# Substitutions in a nanobody against a Pseudovibrio antibiotic biosynthesis monooxygenase family protein

Target sequence: MTKQALEVVEFKLKEGANRDAFMAAAHKTEAFVRGLDGFVNRTLSCSADNTWLDVVEWRDMAAAKEAGKKFMASEHVVEFCSFIDMDSTRMQHLSTHMKM

Starting nanobody (the binder), numbered sequentially along the chain: EVQLVESGGGVVQPGGSLRLSCAASGSISGINILAWYRQAPGKQRELVALIMRAGHALSADSVKGRFTISRVNAKDTVYLQMNSLRPEDTALYYCYMFELGFNSVSSYWGQGTLVTVSS

Here is the predicted structure of the unmutated complex.
């Protein structure tokens, strides 16, 4: 049986990055991400120690995999990625076993 | 695993041009982000330009219009064309590649090539 996939990406911004400019770049990806097949929900959060977490829910693992390929191919994503300290990036895809 | 070797650095007069090359030991066709960074003495490493797998590219404001990043997958090489060079472009230039797997992340750095723009 197909379970929803949870995509979790953790990262820090580059030193000296403008947080408002980063959020503007992130907002430019909204319509593109919402339009990807299998998209369910996205939450972009930041901790007190300036660690960012981008959590996206997908219909299933196959949808998440295809969405990742399309996301990395999108023009709007280049600006978003330019703010990120890529060495700090960690990524997981998890199967959802319970959602309240 | 990917090893990166930069070349093309050197000494050039202001207004001159240089082309940096970064040769990869393996295929770059699957690499999601390729970039050039630079670090001037006493400064932090900064992004100069990056190019996505699909070809979308971005340059830092300080070099916009003067520097162009490109990739040639058949040669497993990424390039930085630097035109209208200025003394403030003097730095050690690093090639960077980022591979995003489904549950893994890999970063690859080159050793750097020195660019000196002397007045």
């Amino acid at each position: 049986m197909t379970k929803q996939a949870l995509e979790v990406v953790e990262f820090k911004l580059k030193e000296g990055a403008n947080r408002d400019a980063f959020m503007a770049a992130a907002h430019k990806t909204e319509a593109f991400v919402r339009g990807l097949d299998g998209f369910v929900n996205r939450t972009l959060s930041c901790s007190a120690d300036n660690t960012w977490l981008d959590v996206v829910e997908w219909r299933d693992m196959a949808a998440a995999k295809e969405a990742g390929k399309k996301f990395m191919a999108s023009e709007h994503v280049v600006e978003f990625c330019s703010f990120i300290d890529m060495d700090s990036t960690r990524m997981q895809h998890l199967s959802t076993h319970m959602k309240m | 695993e990917v090893q990166l070797v930069e070349s093309g650095g050197g000494v050039v007069q202001p207004g001159g041009s240089l082309r940096l090359s970064c040769a990869a030991s393996g295929s770059i066709s699957g690499i999601n982000i390729l970039a050039w960074y630079r670090q001037a003495p006493g400064k932090q490493r900064e992004l100069v330009a990056l190019i996505m797998r699909a070809g979308h590219a971005l340059s830092a404001d300080s070099v916009k219009g003067r520097f162009t990043i490109s990739r040639v997958n058949a040669k497993d090489t990424v390039y930085l064309q630097m035109n209208s060079l200025r003394p403030e472009d003097t730095a050690l230039y690093y090639c960077y590649m980022f591979e995003l797997g489904f549950n893994s992340v890999s970063s690859y750095w080159g050793q750097g090539t020195l660019v000196t723009v002397s007045s």

All structures and binding effects here are computational predictions, not laboratory measurements.

## The CDR loops and the target's helices

The CDR1 substitution p.Ser29Phe appears, in the prediction, to have no real effect on binding. Neither serine nor phenylalanine makes lasting contact with the target, so the added ring probably has nothing to bury itself against. Elsewhere, binder His56 loses touch with target Val78. The starting sequence remains the best design so far.

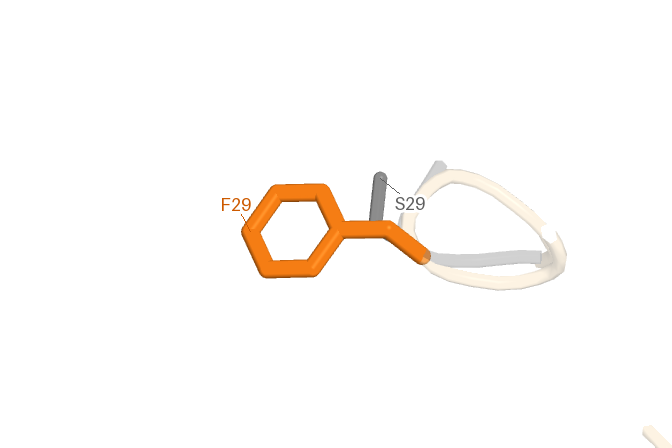
The site of p.Ser29Phe, with the old side chain gray and the new one orange; target residues, blue in these close-ups, are too distant to appear. These views use one predicted model apiece and draw its polar contacts as dashes; a bond that most other predictions lack is treated as absent in the text.

Combining p.Ala57Lys in CDR2 with p.Phe102Tyr and p.Asn103Asp in CDR3 is a large predicted loss for binding. Originally, Ala57 grazes target Val78, while Phe102 nestles against target Met61, Ala64, Lys65 and His93. The backbone of Phe102 hydrogen-bonds to His93, and Asn103 bonds to that histidine's backbone. The mutant cannot be placed reliably on the target, and this comparison alone cannot assign blame.

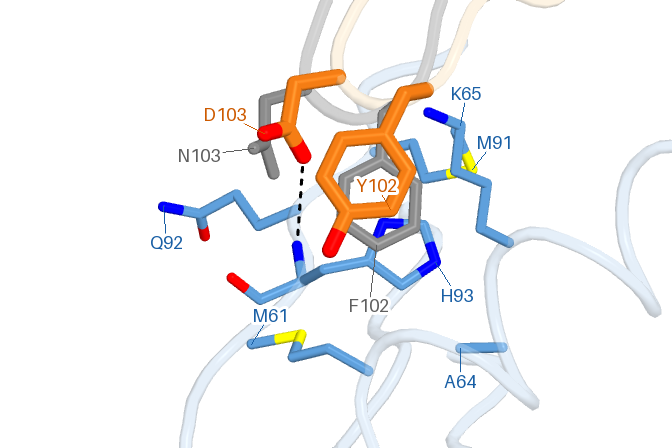
Substitutions p.Phe102Tyr and p.Asn103Asp beside target Met61, Ala64, Lys65 and Met91 to His93.

The binder with p.Leu58Asp in CDR2 is expected to bind far less avidly than the best design so far. Leu58 rests against Glu79 and Ser82 on a target helix, whereas the mutant has no dependable binding orientation. Aspartate probably both removes nonpolar packing and brings a negative charge too close to the glutamate.

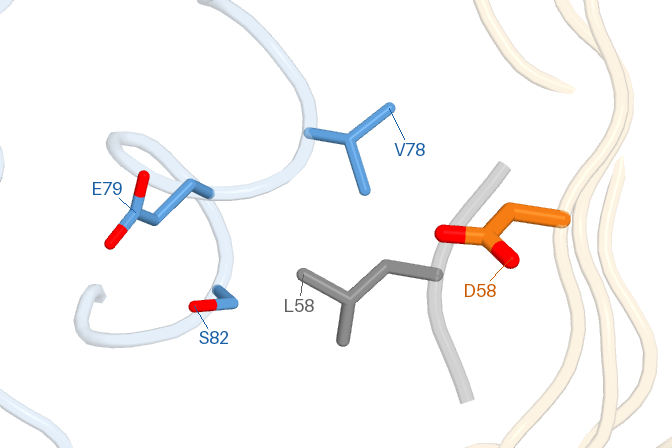
Substitution p.Leu58Asp near target Val78, Glu79 and Ser82.

In the model, the CDR3 pair p.Tyr96Glu and p.Phe102Val sharply lowers affinity, and no convincing complex forms. Tyr96 normally leans on target Met86 and hydrogen-bonds to Asp87, where a glutamate could be repelled. Valine, meanwhile, is probably too short to replace the Phe102 ring between target Met61 and His93. Either change could be responsible.

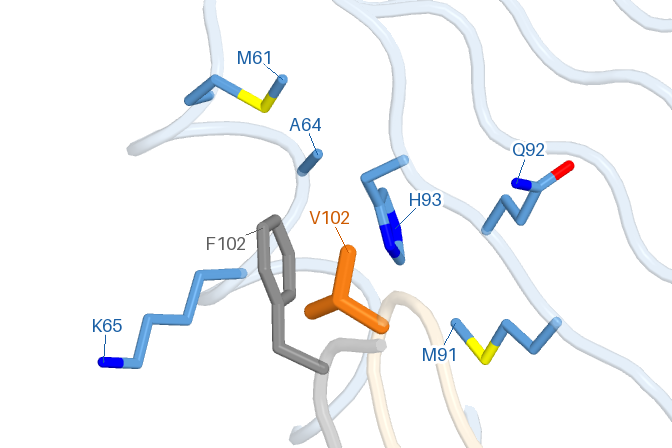
Substitution p.Phe102Val, overlaid on the earlier complex, with target Met61, Ala64, Lys65 and Met91 to His93.

For p.Ala57Lys and p.Asn103Asp together, the prediction is that binding holds, and neither is adopted. Lys57 skims target Val78 as alanine does. Asp103 keeps the hydrogen bond to the target His93 backbone and adds another to that residue. Binder Leu100 gains contact with target Met72, while Leu47 leaves target Lys14 and Tyr96 loses its bond to target Asp87.

This mutant differs from the earlier triple mutant only at position 102, which implicates p.Phe102Tyr in that background. Tyrosine's hydroxyl may fit poorly in a largely nonpolar site.

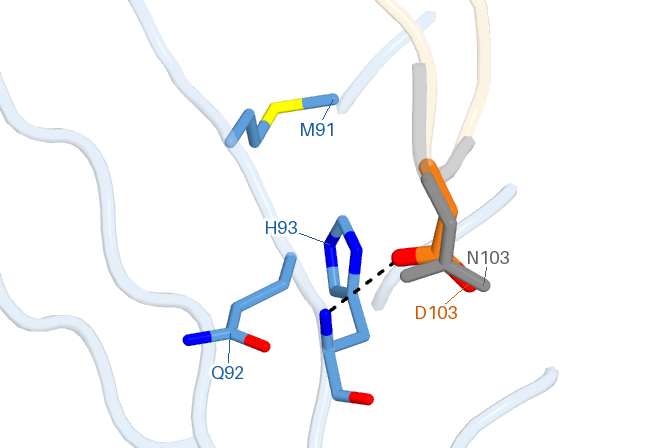
Substitution p.Asn103Asp alongside target Met91, Gln92 and His93.

Together, p.Leu58Lys in CDR2 and p.Leu100Glu in CDR3 appear to impair modelled binding severely, leaving the binder's position uncertain. Both put a charge where leucine supplies packing, against target Glu79 and Ser82 at position 58 and against Met91 at position 100. Lysine might seem a good partner for Glu79, but any such attraction fails to rescue this pair.

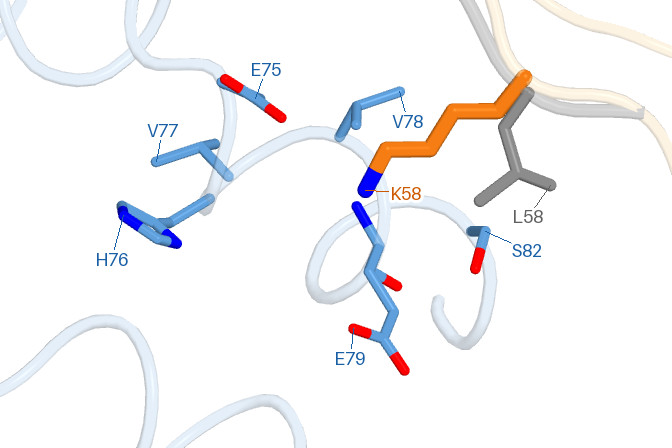
Substitution p.Leu58Lys, superimposed on the earlier complex, near target Glu75 to Glu79 and Ser82.

## CDR3 along the target's strand, and its CDR2 neighbors

The CDR3 pair p.Val105Lys and p.Ser107Thr is a heavy loss for binding by the computed account, with no trustworthy arrangement of the complex. Val105 originally brushes target Thr89 and Met91, and Ser107 hydrogen-bonds to target Asp87. Lysine could be unwelcome near target Arg90, or threonine's extra methyl group could crowd the bond to Asp87; the effects are not separated.

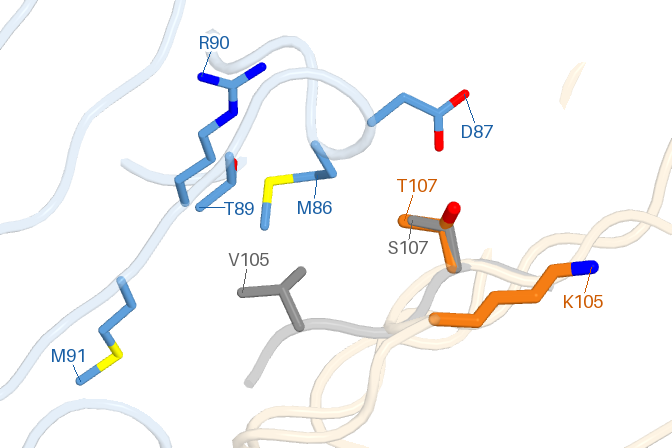
Substitutions p.Val105Lys and p.Ser107Thr, overlaid on the earlier complex, with target Met86, Asp87 and Thr89 to Met91.

The binder with p.Gly30Ser in CDR1, p.Ala57Ser in CDR2 and p.Val105Thr in CDR3 is predicted to bind much more avidly, and becomes the best design so far. Position 30 stays clear of the target, and Ser57 only grazes target Val78, as before. Thr105, however, hydrogen-bonds to the backbone of target Thr89 and settles against Thr89 and Arg90. Contact with target Met72 is gained by Leu100 and lost by Met52.

Threonine keeps valine's branched shape while adding a hydroxyl, which offers a plausible explanation, although the serines may also contribute. All three substitutions carry forward.

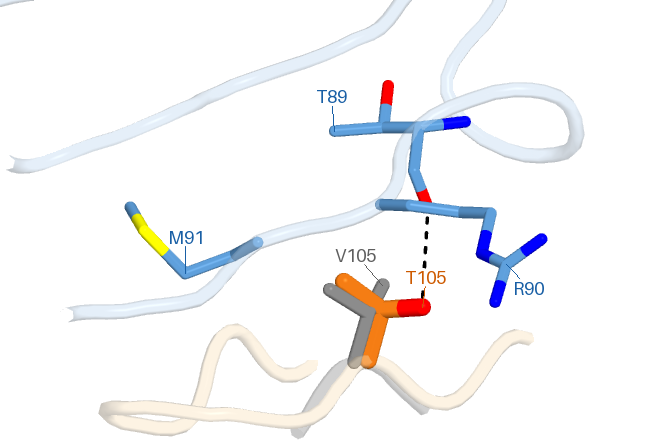
Substitution p.Val105Thr beside target Thr89, Arg90 and Met91.

According to the model, p.His56Gln in CDR2 with p.Phe98Trp and p.Ser104Leu in CDR3 greatly lowers affinity, and the binder finds no reliable seat. His56 normally hydrogen-bonds to the backbone of target Ala73 and Glu75 and lies against Ser74, Glu75 and Val78. Phe98 covers target Met86 and Thr89, and Ser104 lightly meets Met91. Flexible glutamine may not reproduce the histidine's geometry, and either bulkier CDR3 residue may crowd the interface.

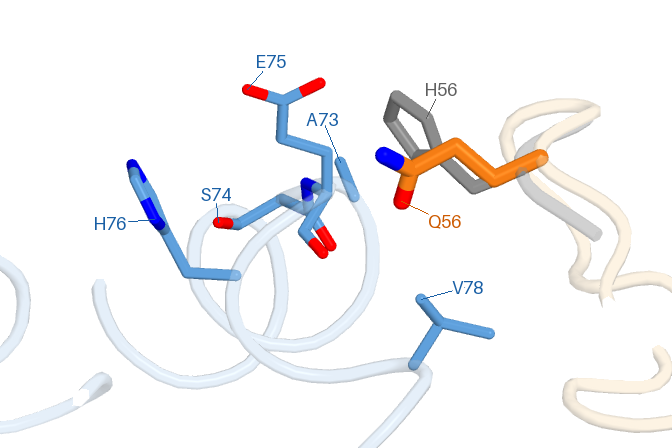
Substitution p.His56Gln, superimposed on the earlier complex, with target Ala73 to His76 and Val78.

## Packing around the target's methionines

With p.Leu58Gln in CDR2 and p.Phe98Val in CDR3, predicted binding worsens greatly. Gln58 keeps contact with target Glu79 but loses Ser82, and Val98 keeps Met86 but loses Thr89. Binder Asn32, Leu100 and Thr105 also lose packing against target Met72, Met91 and Thr89, respectively. Tyr96 engages target Asp87 more closely, but not enough to compensate. The pattern suggests a loosened interface, to which either substitution could contribute.

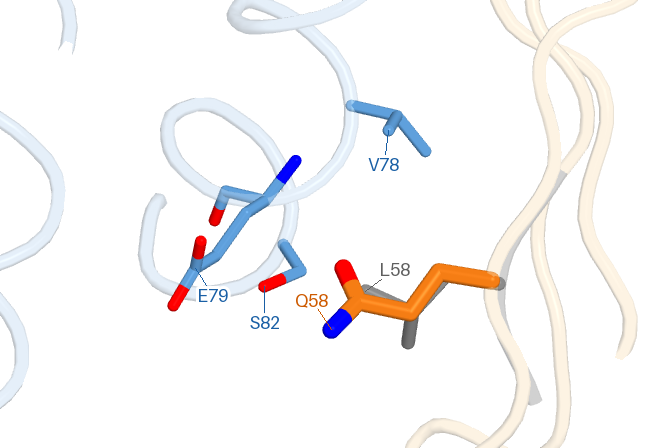
Substitution p.Leu58Gln next to target Val78, Glu79 and Ser82.

The combination of p.Ile33Trp in CDR1 with p.Phe98Met and p.Phe102Trp in CDR3 appears to weaken computed binding substantially. Trp33 retains isoleucine's contacts with target Cys81 and Met86, and Trp102 retains those of phenylalanine. Met98, like Val98, reaches target Met86 but not Thr89. Elsewhere, Tyr37, Leu100 and Thr105 lose packing against target Lys14, Met72 and Thr89, respectively. Every replacement is hydrophobic, so shape is the likelier problem.

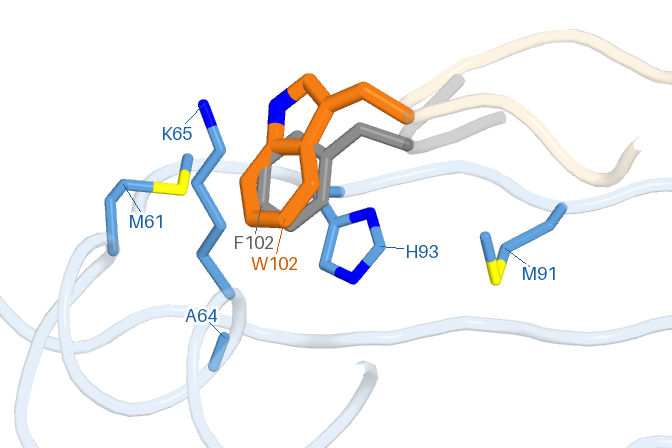
Substitution p.Phe102Trp among target Met61, Ala64, Lys65, Met91 and His93.

Taken alone, p.Asn103Asp in CDR3 makes no appreciable difference to predicted binding. As before, aspartate preserves the bond to the target His93 backbone and adds another to that histidine. The cost of stripping water from a charged group may cancel the benefit. Asn103 stays.

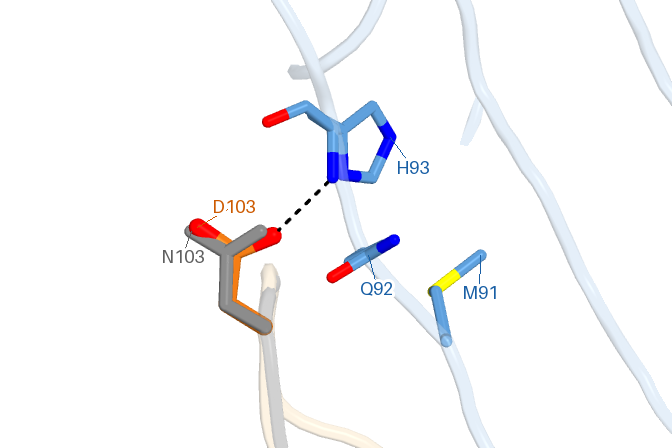
Substitution p.Asn103Asp near target Met91, Gln92 and His93.

The mutant carrying p.Ser57Arg in CDR2 with p.Leu100Gly and p.Asn103Leu in CDR3 is expected to bind far less avidly than the best design so far, and its placement is unresolved. Glycine removes the side chain that spans target Met72 and Met91, while leucine's side chain cannot hydrogen-bond to the His93 backbone. These seem likelier causes than arginine, because position 57 only skims target Val78 and has already tolerated lysine.

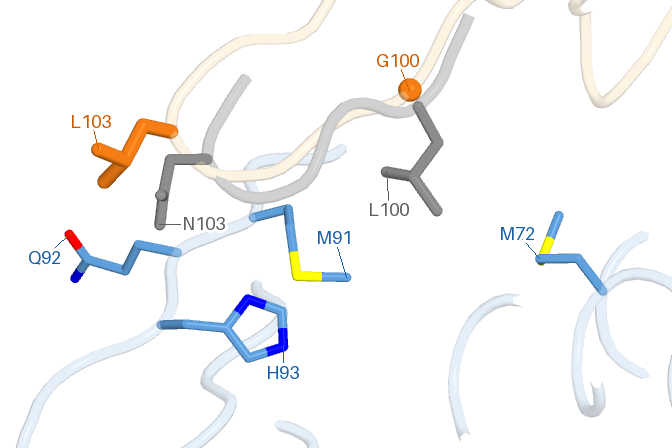
Substitutions p.Asn103Leu and p.Leu100Gly, overlaid on the earlier complex, with target Met72 and Met91 to His93.

## The margins and tip of CDR1 and CDR3

In the model, p.Leu34Met in CDR1 with p.Ser106Ala in CDR3 boosts affinity, and this mutant becomes the best design so far. Neither position makes persistent contact with the target before or after, and binder Leu50 loses its contact with target Val78. The contacts do not explain the gain, though an effect on the binder's own conformation is possible. Both substitutions are kept.

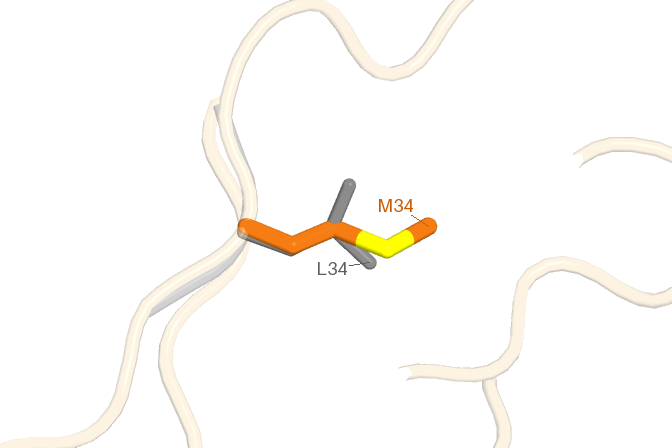
The site of p.Leu34Met, with no target residue near enough to be shown.

For p.Ser104Arg in CDR3, the prediction is that binding worsens sharply. Serine's light touch on target Met91 disappears, and arginine finds no steady partner. Phe102 loses contact with target Ala64, Thr105 loses packing against Thr89, and framework Tyr37 loses a hydrogen bond to Lys14. Position 104 may therefore help set the loop's shape, despite making little contact itself.

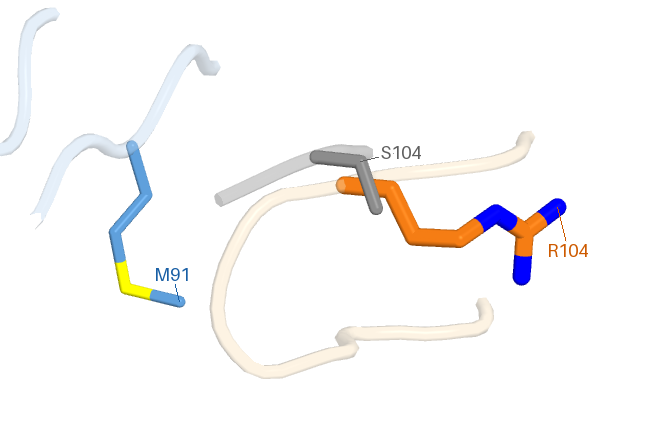
Substitution p.Ser104Arg near target Met91.

The CDR1 substitution p.Asn32Asp appears to improve predicted binding, and it is carried into the best design so far. Aspartate lies against target Met72 just as asparagine does, so the contacts offer no explanation. Since the side chains are nearly the same shape, the added negative charge may be responsible.

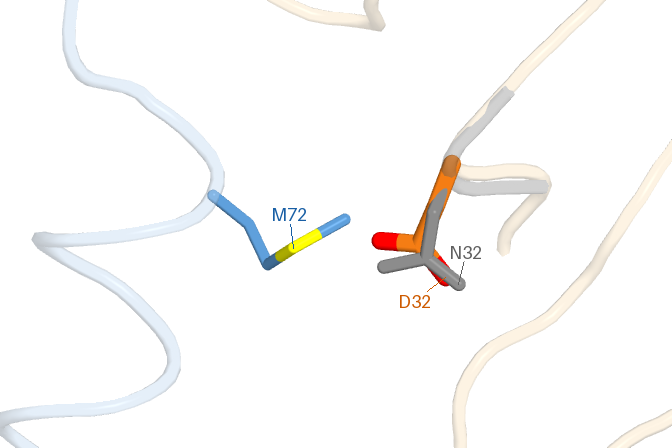
Substitution p.Asn32Asp beside target Met72.

On its own, p.Phe102Trp in CDR3 is neutral for computed binding, and phenylalanine is retained. Tryptophan keeps the contacts with target Met61, Ala64, Lys65 and His93, along with the backbone hydrogen bond. The site seems to accept a larger ring without rewarding it. This shifts suspicion for the earlier loss toward p.Ile33Trp or p.Phe98Met, although the background differs.

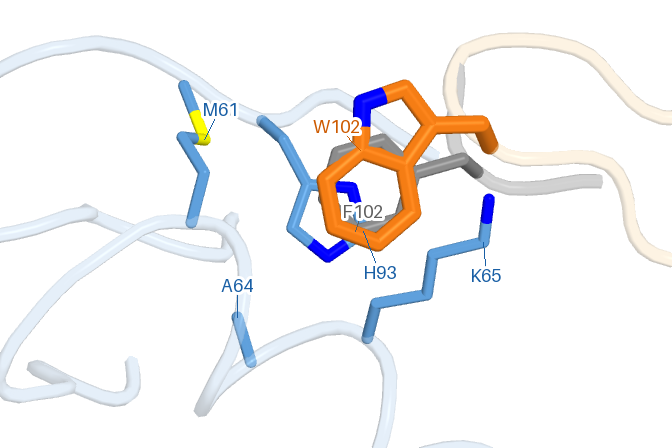
Substitution p.Phe102Trp with target Met61, Ala64, Lys65 and His93.

The binder with p.Phe102Val, p.Ser104Pro and p.Thr105Val, all in CDR3, is predicted to bind far less avidly than the best design so far. Val102 gives up the ring's contacts and merely brushes target Met91, while Pro104 loses serine's slight contact there. Val105 trades the Thr89 hydrogen bond and the packing against Thr89 and Arg90 for contact with Met91. Asn103 and Tyr96 also lose their bonds to target His93 and Asp87. The loop seems to have slipped, though no single substitution can be blamed.

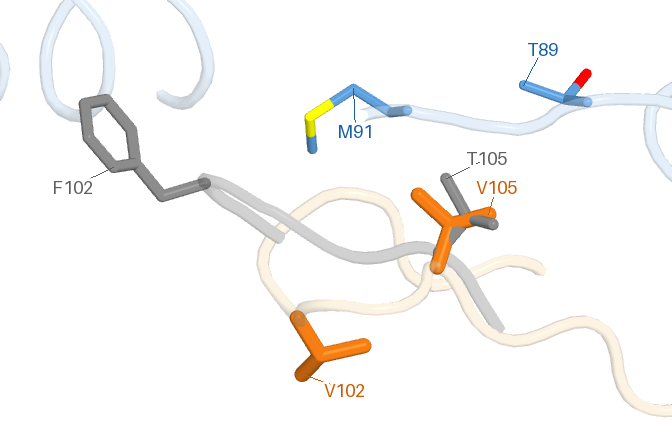
Substitutions p.Phe102Val and p.Thr105Val near target Thr89 and Met91, with the earlier binder overlaid on the mutant complex.

## What the target wants from a binder

The best design overall carries p.Gly30Ser, p.Asn32Asp, p.Leu34Met, p.Ala57Ser, p.Val105Thr and p.Ser106Ala. It is predicted to bind far better than the starting nanobody, with a confidently modelled interface.

Final sequence: EVQLVESGGGVVQPGGSLRLSCAASGSISSIDIMAWYRQAPGKQRELVALIMRAGHSLSADSVKGRFTISRVNAKDTVYLQMNSLRPEDTALYYCYMFELGFNSTASYWGQGTLVTVSS

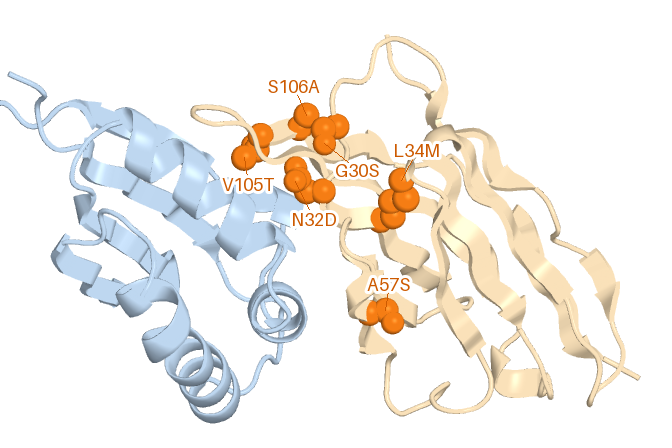
The final complex, with the target pale blue, the binder pale orange and the side chains that differ from the start as orange spheres.

The predictions favor well-fitted nonpolar side chains over the target's methionines: binder Ile33 and Phe98 at Met86, Leu100 between Met72 and Met91, and phenylalanine or tryptophan at 102 beside Met61 and His93. In CDR2, they favor keeping His56 by target Ser74 and Glu75, and Leu58 against Glu79 and Ser82.

The preferred polar anchors are asparagine or aspartate at binder position 103 for the target His93 backbone, and threonine at 105 for the Thr89 backbone. Tyr96, Ser107 and framework Trp109 hydrogen-bond to target Asp87. Aspartate at 32 is favored on its own, whereas Ser30, Ser57 and Thr105 are supported only as a group, as are Met34 and Ala106.

The clearest things to avoid are aspartate at 58, arginine at 104 and, in the background tested, tyrosine at 102. Every mutant that replaces Leu58, Phe98, Leu100 or Ser104 fares much worse in the predictions, though most carry other substitutions too. Extra bulk or an extra hydrogen bond does not by itself improve predicted binding to this target.